# Antibody recognition of a VRR-NUC domain-containing protein

The target was a bacterial VRR-NUC domain-containing protein: MIESDFTRAVHKKIPATVRKWKINDNFFGGVSDAFYRRLDGVGSPTWVEYKYIKALPKRESTLIVPKLSAQQRVWLEEAEAAGEKAFVIVGYKSKGVVYALDELDGITCEEFQKRLQSYQQLADVITASVQM

Starting antibody Fv, numbered sequentially along each chain: VH: EVQLVQSGAEVKKPGASVKVSCKASGYTFTLHFMHWVRQAPGQGLEWIGYINPYKGEATYARKFQGRVTMTADTSTSTVYMELSSLRSEDTAVYYCARLLPSQGFTLLYWGQGTLVTVSS VL: DVQVTQSPSSLSASVGDRVTITCRSSQSLKDEEGFDMLSWYLHKPGKAPQLLIYEVSLRASGVPDRFSGSGSGTDFTLTISSLQPEDFATYYCQQQYSSYITFGQGTKVEIK

Structure prediction before any mutation:
Amino acid sequence: MIESDFTRAVHKKIPATVRKWKINDNFFGGVSDAFYRRLDGVGSPTWVEYKYIKALPKRESTLIVPKLSAQQRVWLEEAEAAGEKAFVIVGYKSKGVVYALDELDGITCEEFQKRLQSYQQLADVITASVQM
Amino acid sequence: EVQLVQSGAEVKKPGASVKVSCKASGYTFTLHFMHWVRQAPGQGLEWIGYINPYKGEATYARKFQGRVTMTADTSTSTVYMELSSLRSEDTAVYYCARLLPSQGFTLLYWGQGTLVTVSS
Amino acid sequence: DVQVTQSPSSLSASVGDRVTITCRSSQSLKDEEGFDMLSWYLHKPGKAPQLLIYEVSLRASGVPDRFSGSGSGTDFTLTISSLQPEDFATYYCQQQYSSYITFGQGTKVEIK
């Protein structure tokens, strides 16, 4: 499984009441992988950067750090500063963990494993984020 | 707040070149492409192209291919659009503009416009 | 290249009139999720263009509800339900296909 397969699996669980848009970089230099909003355009959108890891670190104390480019990180930070929602999802096998922007320096492998969520749970986080 | 401030009006003769600047503020300059649009007197809006200011790479509308060059200076947060081999029909107001991603990736932020007059 | 053609090129109307402007594209504007990437702008002399409608029917922030958009695929309409004095302007549809932007030729709405 690669990052694109993981992202697609999460997207299949997002209801049709959410506008989903996979972004290419033809418009922006650091834009996140995905954009979500309500169909009616009301409220603020959510930006998500997807990452995928194939293996866990051997030591449970090792930090799992999402590998974002400097531009990807600044994009998410500016979106949040502007009142939009932004987070990173790190996939592992068929599950993933939602990182807040203040967690991007890493969380321990132990904490990562405790926070693993299913595709449906991840889709529910995204769906709830655009409703607020 | 996002602001785009353009250089002043220019008067040029046919065959010359013009270079218009657009200084950006209120956002991280390298994250957003800069577009250029013009309007000749009595005519509609015409898209010229865009530049990626991080990579320095540009895409031009077919009509302008070969006559337009866009560049970016990240140290001054300024984009430049140069149009060469000017003709009288290039007389227009030239705008720089930036997308707002949350509104369908539409051009929401515009510079004040720069009048370029091409006359003998 | 995707082309967009507006109709009419100009019209005369009175305050309070309902005005409709059409935009036709040379090919479908739908993205991979089935949404049309068509926008409407208002432009007055001496001012920068102003976004009115994006994604066919969504009003930009601060745009009054008398402005509405509709359509799908290749045929799109901007409607002003009750024309106001400030609405006398030139209106443009704008499409986005891949990374390219194309404006329609414009529709000038003049006071009768």
């Amino acid at each position: 499984m690669i990052e694109s397969d993981f992202t697609r699996a999460v997207h299949k669980k997002i209801p049709a009441t959410v506008r989903k848009w996979k972004i290419n970089d033809n418009f922006f230099g650091g834009v996140s992988d995905a954009f979500y909003r309500r169909l009616d355009g009301v409220g603020s959108p959510t930006w998500v950067e997807y990452k995928y890891i194939k293996a866990l670190p051997k030591r449970e104390s090792t930090l799992i750090v999402p590998k974002l480019s400097a531009q990807q990180r600044v994009w998410l930070e500016e979106a949040e500063a502007a009142g939009e929602k932004a987070f990173v999802i790190v996939g592992y096998k068929s599950k993933g963990v939602v990182y807040a922007l203040d967690e991007l320096d890493g969380i321990t492998c132990e904490e990562f494993q405790k926070r693993l969520q299913s595709y449906q749970q991840l889709a529910d986080v995204i769906t709830a984020s655009v409703q607020m | 707040e996002v602001q785009l401030v353009q250089s002043g009006a220019e008067v040029k003769k046919p065959g010359a070149s013009v270079k218009v600047s657009c200084k950006a503020s209120g956002y991280t300059f390298t994250l957003h492409f800069m577009h250029w649009v013009r309007q000749a007197p009595g005519q509609g809006l015409e898209w010229i192209g865009y530049i990626n200011p991080y990579k320095g790479e540009a895409t031009y509308a077919r009509k302008f291919q070969g006559r337009v060059t866009m560049t970016a200076d990240t140290s001054t947060s300024t984009v430049y659009m140069e149009l060469s081999s000017l003709r009288s029909e290039d007389t227009a107001v030239y705008y720089c503009a930036r997308l707002l991603p949350s509104q369908g990736f539409t051009l929401l932020y515009w510079g004040q416009g720069t009048l370029v007059t091409v006359s003998s | 290249d995707v082309q967009v053609t507006q109709s009419p090129s100009s019209l005369s109307a009175s305050v309070g009139d309902r005005v409709t402007i059409t935009c036709r594209s040379s090919q479908s504007l739908k993205d991979e999720e089935g949404f049309d990437m068509l926008s409407w702008y208002l432009h007055k002399p001496g001012k920068a263009p102003q976004l009115l409608i994006y994604e066919v029917s969504l009003r930009a922030s601060g745009v009054p509800d008398r402005f509405s958009g509709s359509g799908s695929g290749t045929d799109f309409t901007l409607t002003i339900s009750s024309l106001q004095p400030e609405d006398f302007a030139t209106y443009y549809c704008q499409q986005q296909y891949s990374s390219y932007i194309t404006f329609g030729q414009g529709t000038k709405v003049e006071i009768k």

All structures and binding outcomes here were predicted rather than measured.

Step 1. Heavy Leu31Ala with light Glu33Trp ranked worse than the starting design. In CDR-H1, the leucine had rested against target Gln71, Val74 and Trp75, which the short alanine only grazed. The CDR-L1 tryptophan reached target His11 and Lys20, but apparently did not make up for the lost hydrophobic packing.

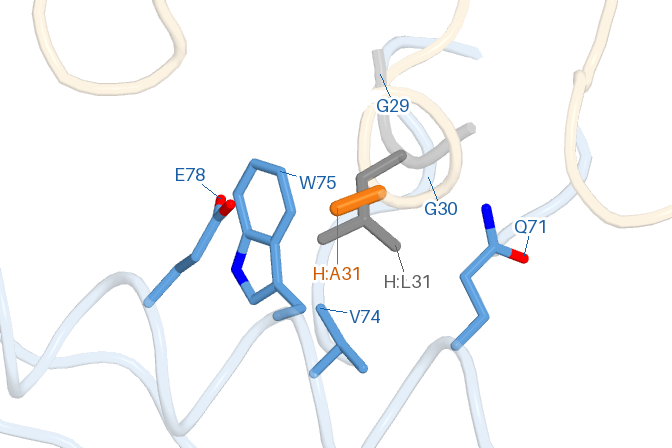
Heavy Leu31Ala near target Gln71, Val74 and Trp75, with the old side chain gray, the new one orange and target residues blue. The close-ups each come from a single predicted structure, whose polar contacts are dashed; the text counts only contacts that most of the models share.

Step 2. Heavy Phe33Asn/Ser102Lys was predicted to boost binding and became the parent for subsequent mutations. The CDR-H1 phenylalanine had lain against target Asn26, Phe27 and Phe28, whereas asparagine hydrogen-bonded to the backbone of Asn26 and Phe27. Heavy His35 and Tyr50 settled against target Phe27, and the CDR-H3 lysine met target Pro45. A small amide may suit this exposed backbone better than a ring, though neither mutation was tested alone.

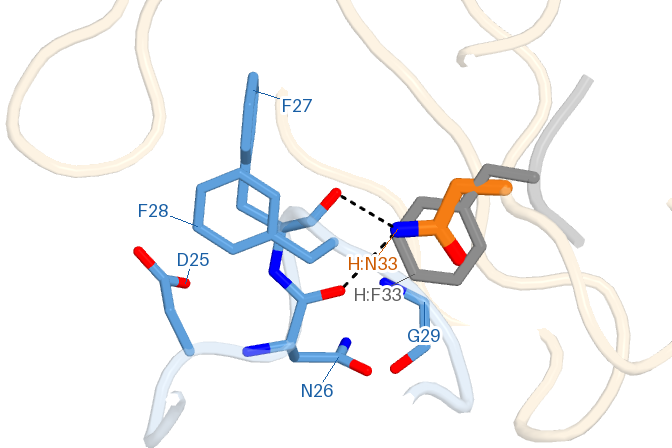
Heavy Phe33Asn beside target Asn26, Phe27 and Phe28.

Step 3. Light Glu33Asp/Tyr100Ser left the ranking about level, and the parent was kept. The glutamate had formed a salt bridge to target Lys20 in this parent, and the shorter aspartate lost it. Light position 100, in CDR-L3, only brushed target Phe27 with either side chain. The bridge therefore seemed dispensable.

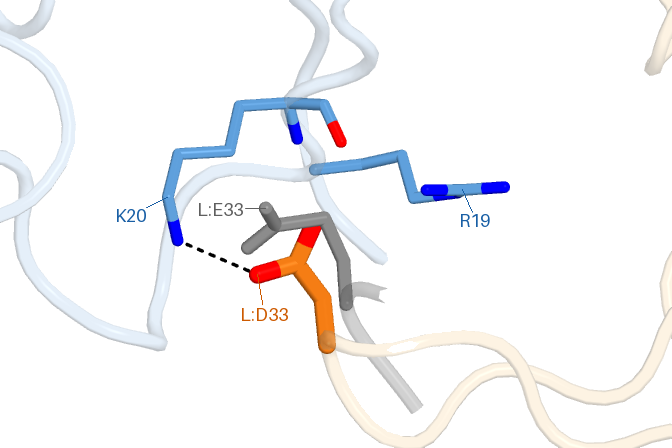
Light Glu33Asp near target Arg19 and Lys20.

Step 4. Heavy Tyr27Phe/Leu100Lys with light Tyr97Lys ranked better and was carried forward. These positions, in CDR-H1, CDR-H3 and CDR-L3, made no persistent target contact before or after. Elsewhere, heavy Tyr50 gained contact with target Asn26 and a hydrogen bond to the backbone of target Phe27, which heavy Leu99 also came to touch. The benefit may have arisen indirectly, through loop shape.

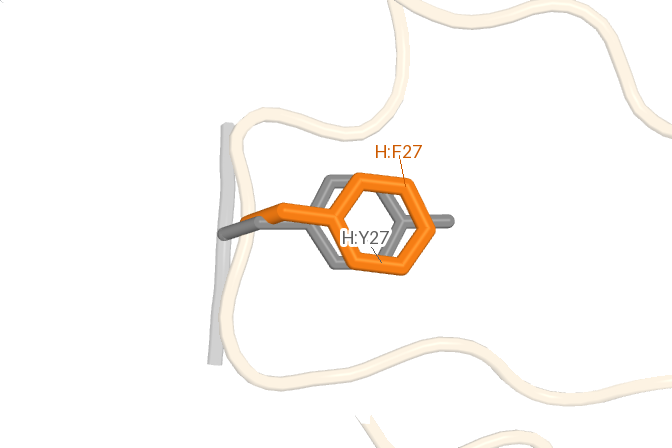
Heavy Tyr27Phe, with no target residue near enough to draw.

Step 5. With heavy Asn52Thr/Phe105Gln, predicted binding diminished sharply. The CDR-H3 phenylalanine had nestled among target Trp21, Ile23, Phe28, Phe35 and Trp47. Glutamine reached only target Trp21, Phe27 and Phe28, and its polar amide was probably a poor match for that hydrophobic surface. In CDR-H2, threonine also gave up the asparagine's hydrogen bond to target Asn26.

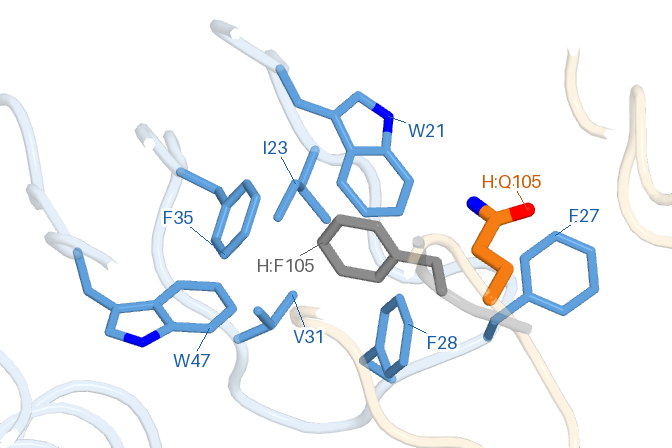
Heavy Phe105Gln among target Trp21, Ile23, Phe28, Phe35 and Trp47.

Step 6. Heavy Asn33Pro/Tyr54Lys ranked far worse. Proline leaned on target Phe27 and Phe28 but, having no donor group, could not replace the asparagine's hydrogen bonds to the target backbone. The CDR-H2 lysine kept the tyrosine's contact with target Gln71, although the backbone hydrogen bond from heavy Thr30 to that residue disappeared.

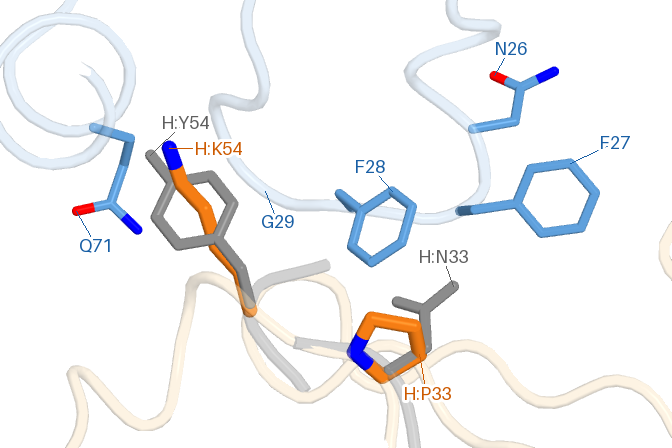
Heavy Asn33Pro/Tyr54Lys with target Asn26 through Gly29 and Gln71.

Step 7. Pairing heavy Pro101Ile with light Ser99Leu was predicted to diminish binding greatly. In CDR-H3, isoleucine kept the proline's contacts with target Trp47 and Trp75 and added Val31. In CDR-L3, leucine lost the serine's hydrogen bond to target Asp25 and most of its contact with Phe27. These losses, or the removal of proline's rigidity, may have outweighed the added packing.

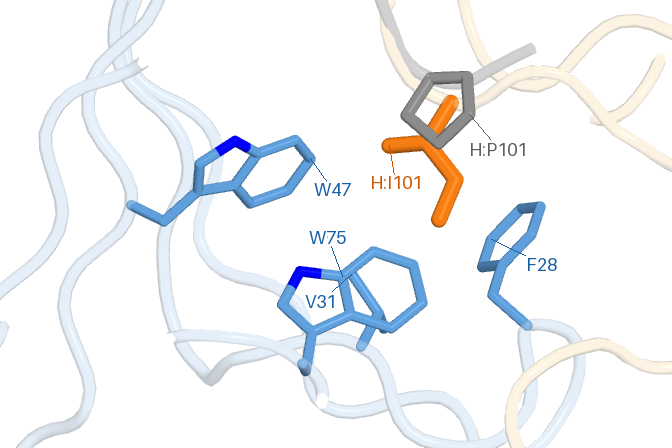
Heavy Pro101Ile beside target Val31, Trp47 and Trp75.

Step 8. Heavy Thr28Ile/Asn33Asp with light Ile101Val ranked far worse. No reliable complex emerged, so the new contacts were unknown. In the parent, heavy Thr28 hydrogen-bonded to target Glu78, heavy Asn33 engaged the target backbone, and light Ile101 touched target Phe27. Neither isoleucine nor charged aspartate has a side-chain donor, which may have contributed.

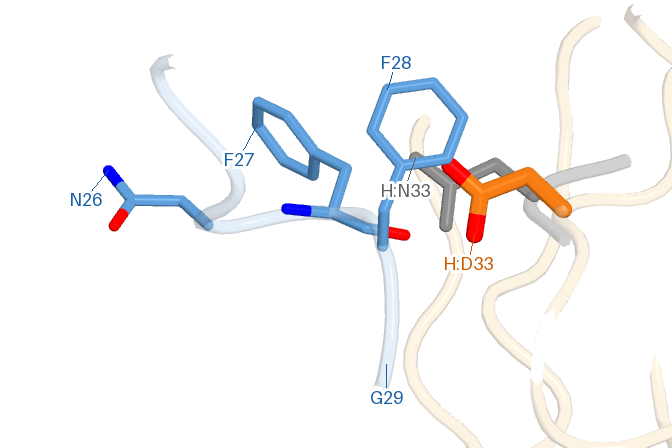
Heavy Asn33Asp with target Asn26 through Gly29.

Step 9. Heavy Asn33Pro/Lys102Ala diminished predicted binding. Proline again traded hydrogen bonds to the target backbone for contact with target Phe27 and Phe28. Alanine still touched target Pro45, as lysine had, so the lost hydrogen bonds seemed the likelier cause.

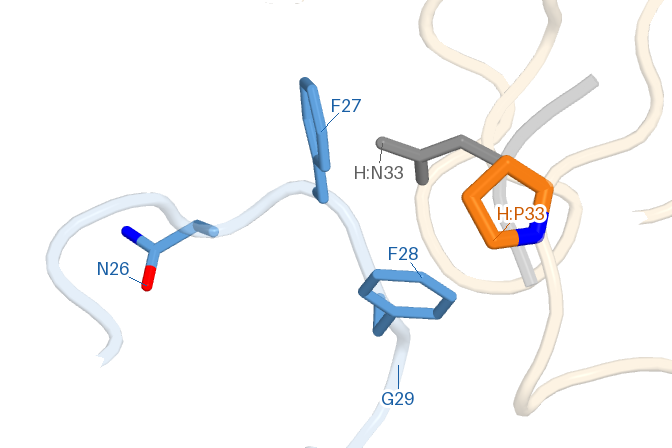
Heavy Asn33Pro next to target Asn26, Phe27 and Phe28.

Step 10. Heavy Asn52Asp/Leu108Gly ranked better and became the parent. Aspartate preserved the hydrogen bond to target Asn26 and fitted more closely against that residue, perhaps because a carboxylate is a strong acceptor. Heavy position 108, in CDR-H3, had no lasting target contact in either form, though glycine could have helped by altering the loop.

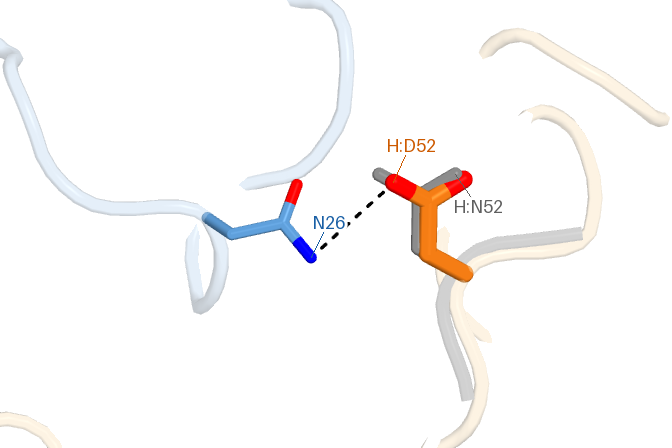
Heavy Asn52Asp beside target Asn26.

Step 11. Heavy His35Tyr/Asp52Pro with light Leu58Arg ranked far worse, and the antibody could not be placed with confidence. The replaced residues had contacted target Phe27, Asn26 and Asp40, respectively. Tyrosine may have crowded the interface, and proline could not supply the aspartate's hydrogen bond. Whether the CDR-L2 arginine could pair with target Asp40 remained unknown.

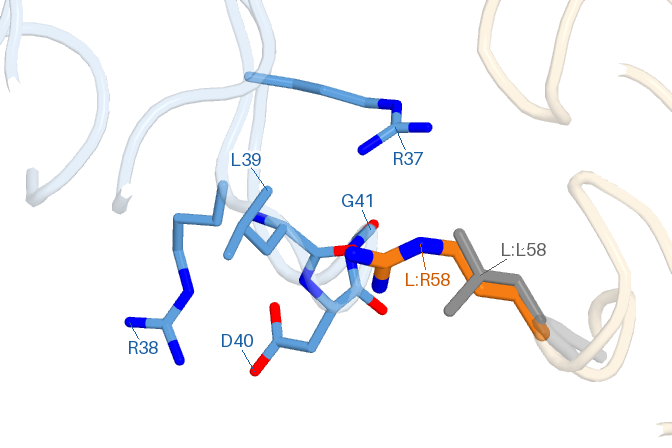
Light Leu58Arg, overlaid on the parent's pose, near target Arg37 through Gly41.

Step 12. A large drop in predicted binding followed heavy Asn33Pro with light Glu55His. The CDR-L2 glutamate had formed salt bridges with target Arg19 and Arg37. Histidine touched target Arg19 and Trp21 and hydrogen-bonded to Arg37, but offered no negative charge. Proline, now against target Phe28 and Gly29, again lacked the asparagine's hydrogen bonds, and heavy Asp52 lost its hold on target Asn26.

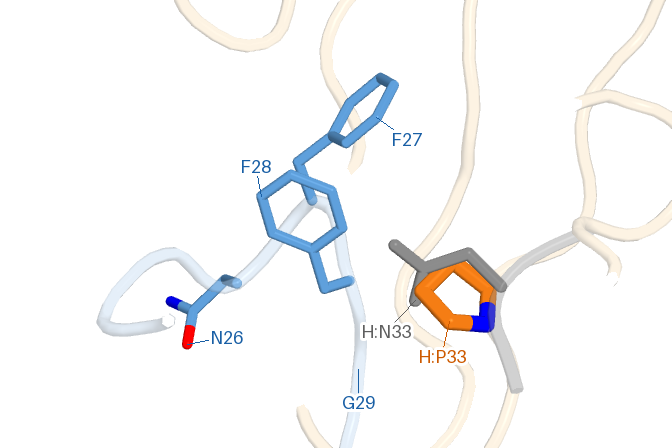
Heavy Asn33Pro alongside target Asn26 through Gly29.

Step 13. Heavy Asn33Tyr/Asp52Asn ranked far worse. Tyrosine spread across target Asp25 through Gly29 and hydrogen-bonded to the backbone of Asp25 and Phe28 instead of Asn26 and Phe27. The restored heavy Asn52 made no stable contact, and heavy Leu31 lost its backbone bond to target Gly30. The ring seemingly gained contacts at its neighbors' expense.

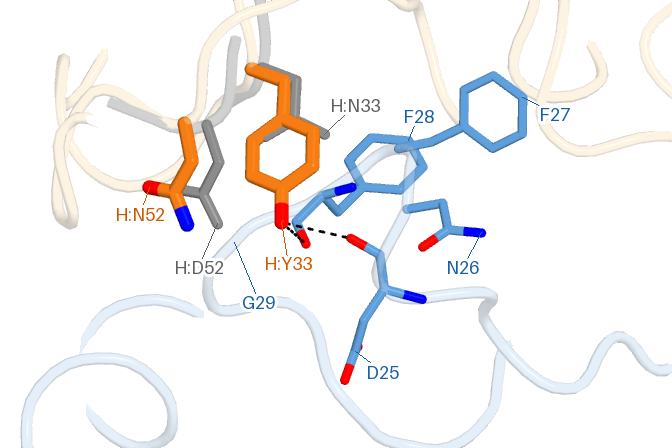
Heavy Asn33Tyr/Asp52Asn with target Asp25 through Gly29.

Step 14. Heavy Asn33Tyr/Tyr50Val with light Ser99Lys was predicted to diminish binding. The new tyrosine covered target Asn26 through Gly29 without the asparagine's hydrogen bonds. Valine and lysine found no steady partners, leaving target Asp25, Asn26 and Phe27 without the contacts that heavy Tyr50 and light Ser99 had shared between them.

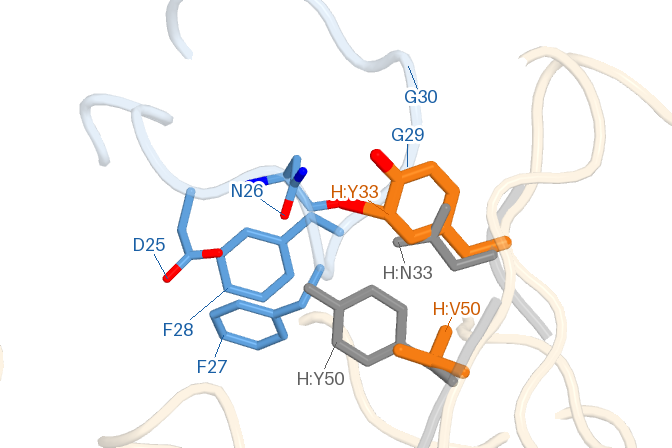
Heavy Asn33Tyr/Tyr50Val near target Asp25 through Gly30.

Step 15. The design carrying heavy Asn33Tyr/Lys102Ser ranked far worse. Tyrosine replaced hydrogen bonding with packing against target Asn26, Phe27 and Phe28, while serine scarcely reached target Pro45. Heavy Tyr50 and Asp52, though unmutated, lost their hydrogen bonds to the target, again suggesting that a ring disturbed its surroundings.

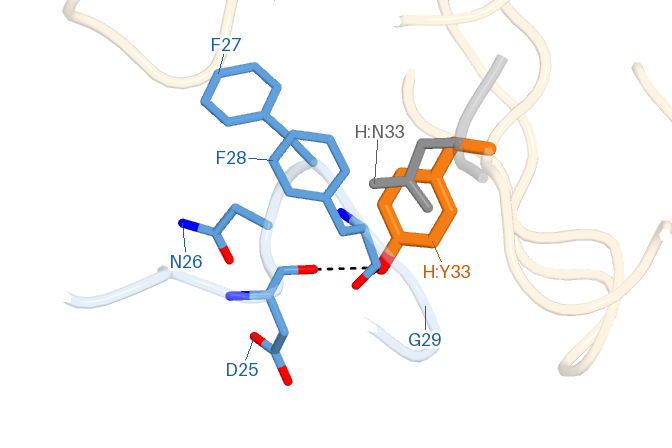
Heavy Asn33Tyr beside target Asn26, Phe27 and Phe28.

Step 16. Heavy Asn33Phe/Lys102Ser, a return to the starting residues, greatly diminished predicted binding. Phenylalanine lay against target Asn26, Phe27 and Gly29, and serine lost the contact with target Pro45. The hydrogen bonds from heavy Asn33, Tyr50 and Asp52 all disappeared. This supported the pair adopted in step 2 without separating its members.

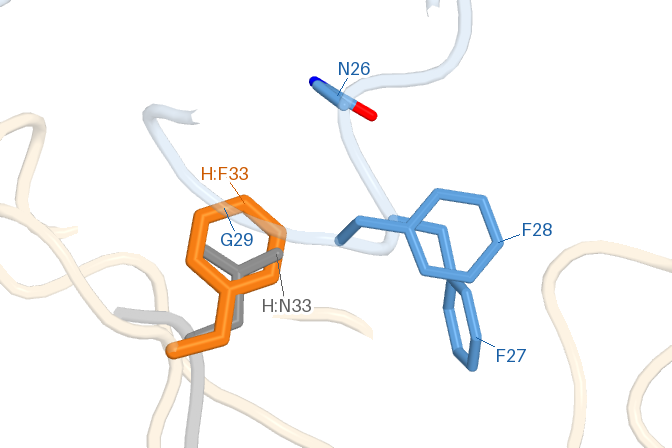
Heavy Asn33Phe next to target Asn26 through Gly29.

Step 17. Light Tyr54Asn/Glu55Tyr ranked far worse and yielded no dependable model of the complex. The framework tyrosine had only skimmed target Arg37 and Gly41, whereas the glutamate had paired with target Arg19 and Arg37. Lost charge pairing was a plausible cause, although the framework mutation might also have unsettled CDR-L2.

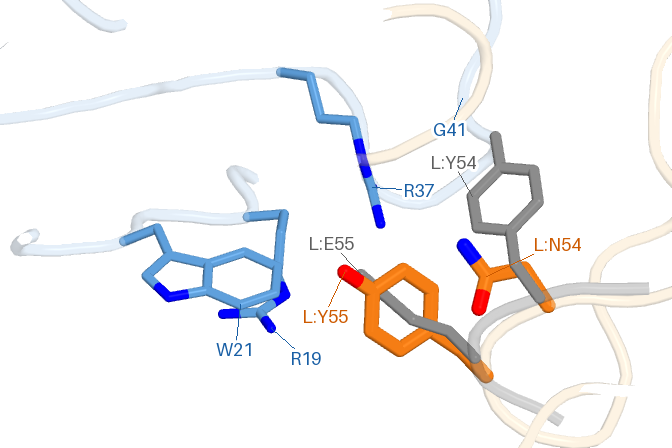
Light Tyr54Asn/Glu55Tyr, overlaid on the parent's pose, with target Arg19, Trp21, Arg37 and Gly41.

The best design came from step 10 and ranked far better than the start, with a confidently predicted interface. It carried heavy Tyr27Phe/Phe33Asn/Asn52Asp/Leu100Lys/Ser102Lys/Leu108Gly and light Tyr97Lys.

Final sequence: VH: EVQLVQSGAEVKKPGASVKVSCKASGFTFTLHNMHWVRQAPGQGLEWIGYIDPYKGEATYARKFQGRVTMTADTSTSTVYMELSSLRSEDTAVYYCARLKPKQGFTLGYWGQGTLVTVSS VL: DVQVTQSPSSLSASVGDRVTITCRSSQSLKDEEGFDMLSWYLHKPGKAPQLLIYEVSLRASGVPDRFSGSGSGTDFTLTISSLQPEDFATYYCQQQKSSYITFGQGTKVEIK

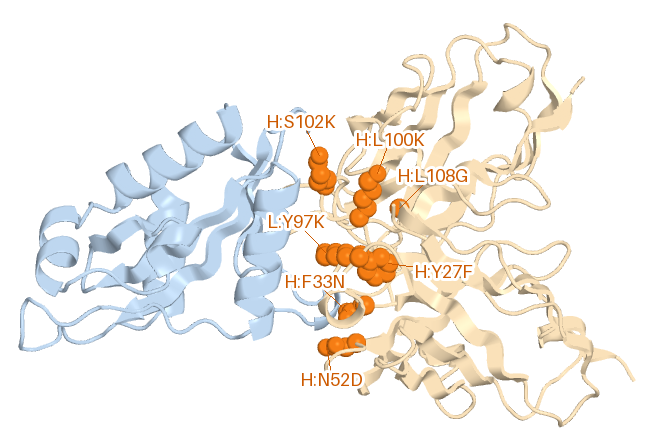
The final complex, with the target pale blue, the antibody pale orange and side chains that differ from the start as orange spheres.

The predictions favored a binder that met target Asn26 and Phe27 with compact hydrogen-bonding residues, heavy Asn33 and Asp52, while heavy His35 and Tyr50 and light Ser99 and Ile101 surrounded the Phe27 ring. Hydrophobic side chains suited the other patches: heavy Phe105 among target Trp21, Phe28 and Trp47, heavy Pro101 against target Trp47 and Trp75, and heavy Leu31 along the helix bearing target Val74. The preferred designs also kept an acid at light 55 opposite target Arg19 and Arg37, and lysine at heavy 102 beside target Pro45.

The predictions disfavored replacing heavy Asn33 with an aromatic residue, proline or aspartate. Designs also ranked worse when they shortened heavy Leu31 or Tyr50, made heavy Phe105 polar, enlarged light Ser99 or removed the charge of light Glu55. Because mutations always came in groups, each of these preferences remained an inference. Taken together, they favored preserving the hydrogen bonds around target Asn26 and Phe27 over adding bulk there.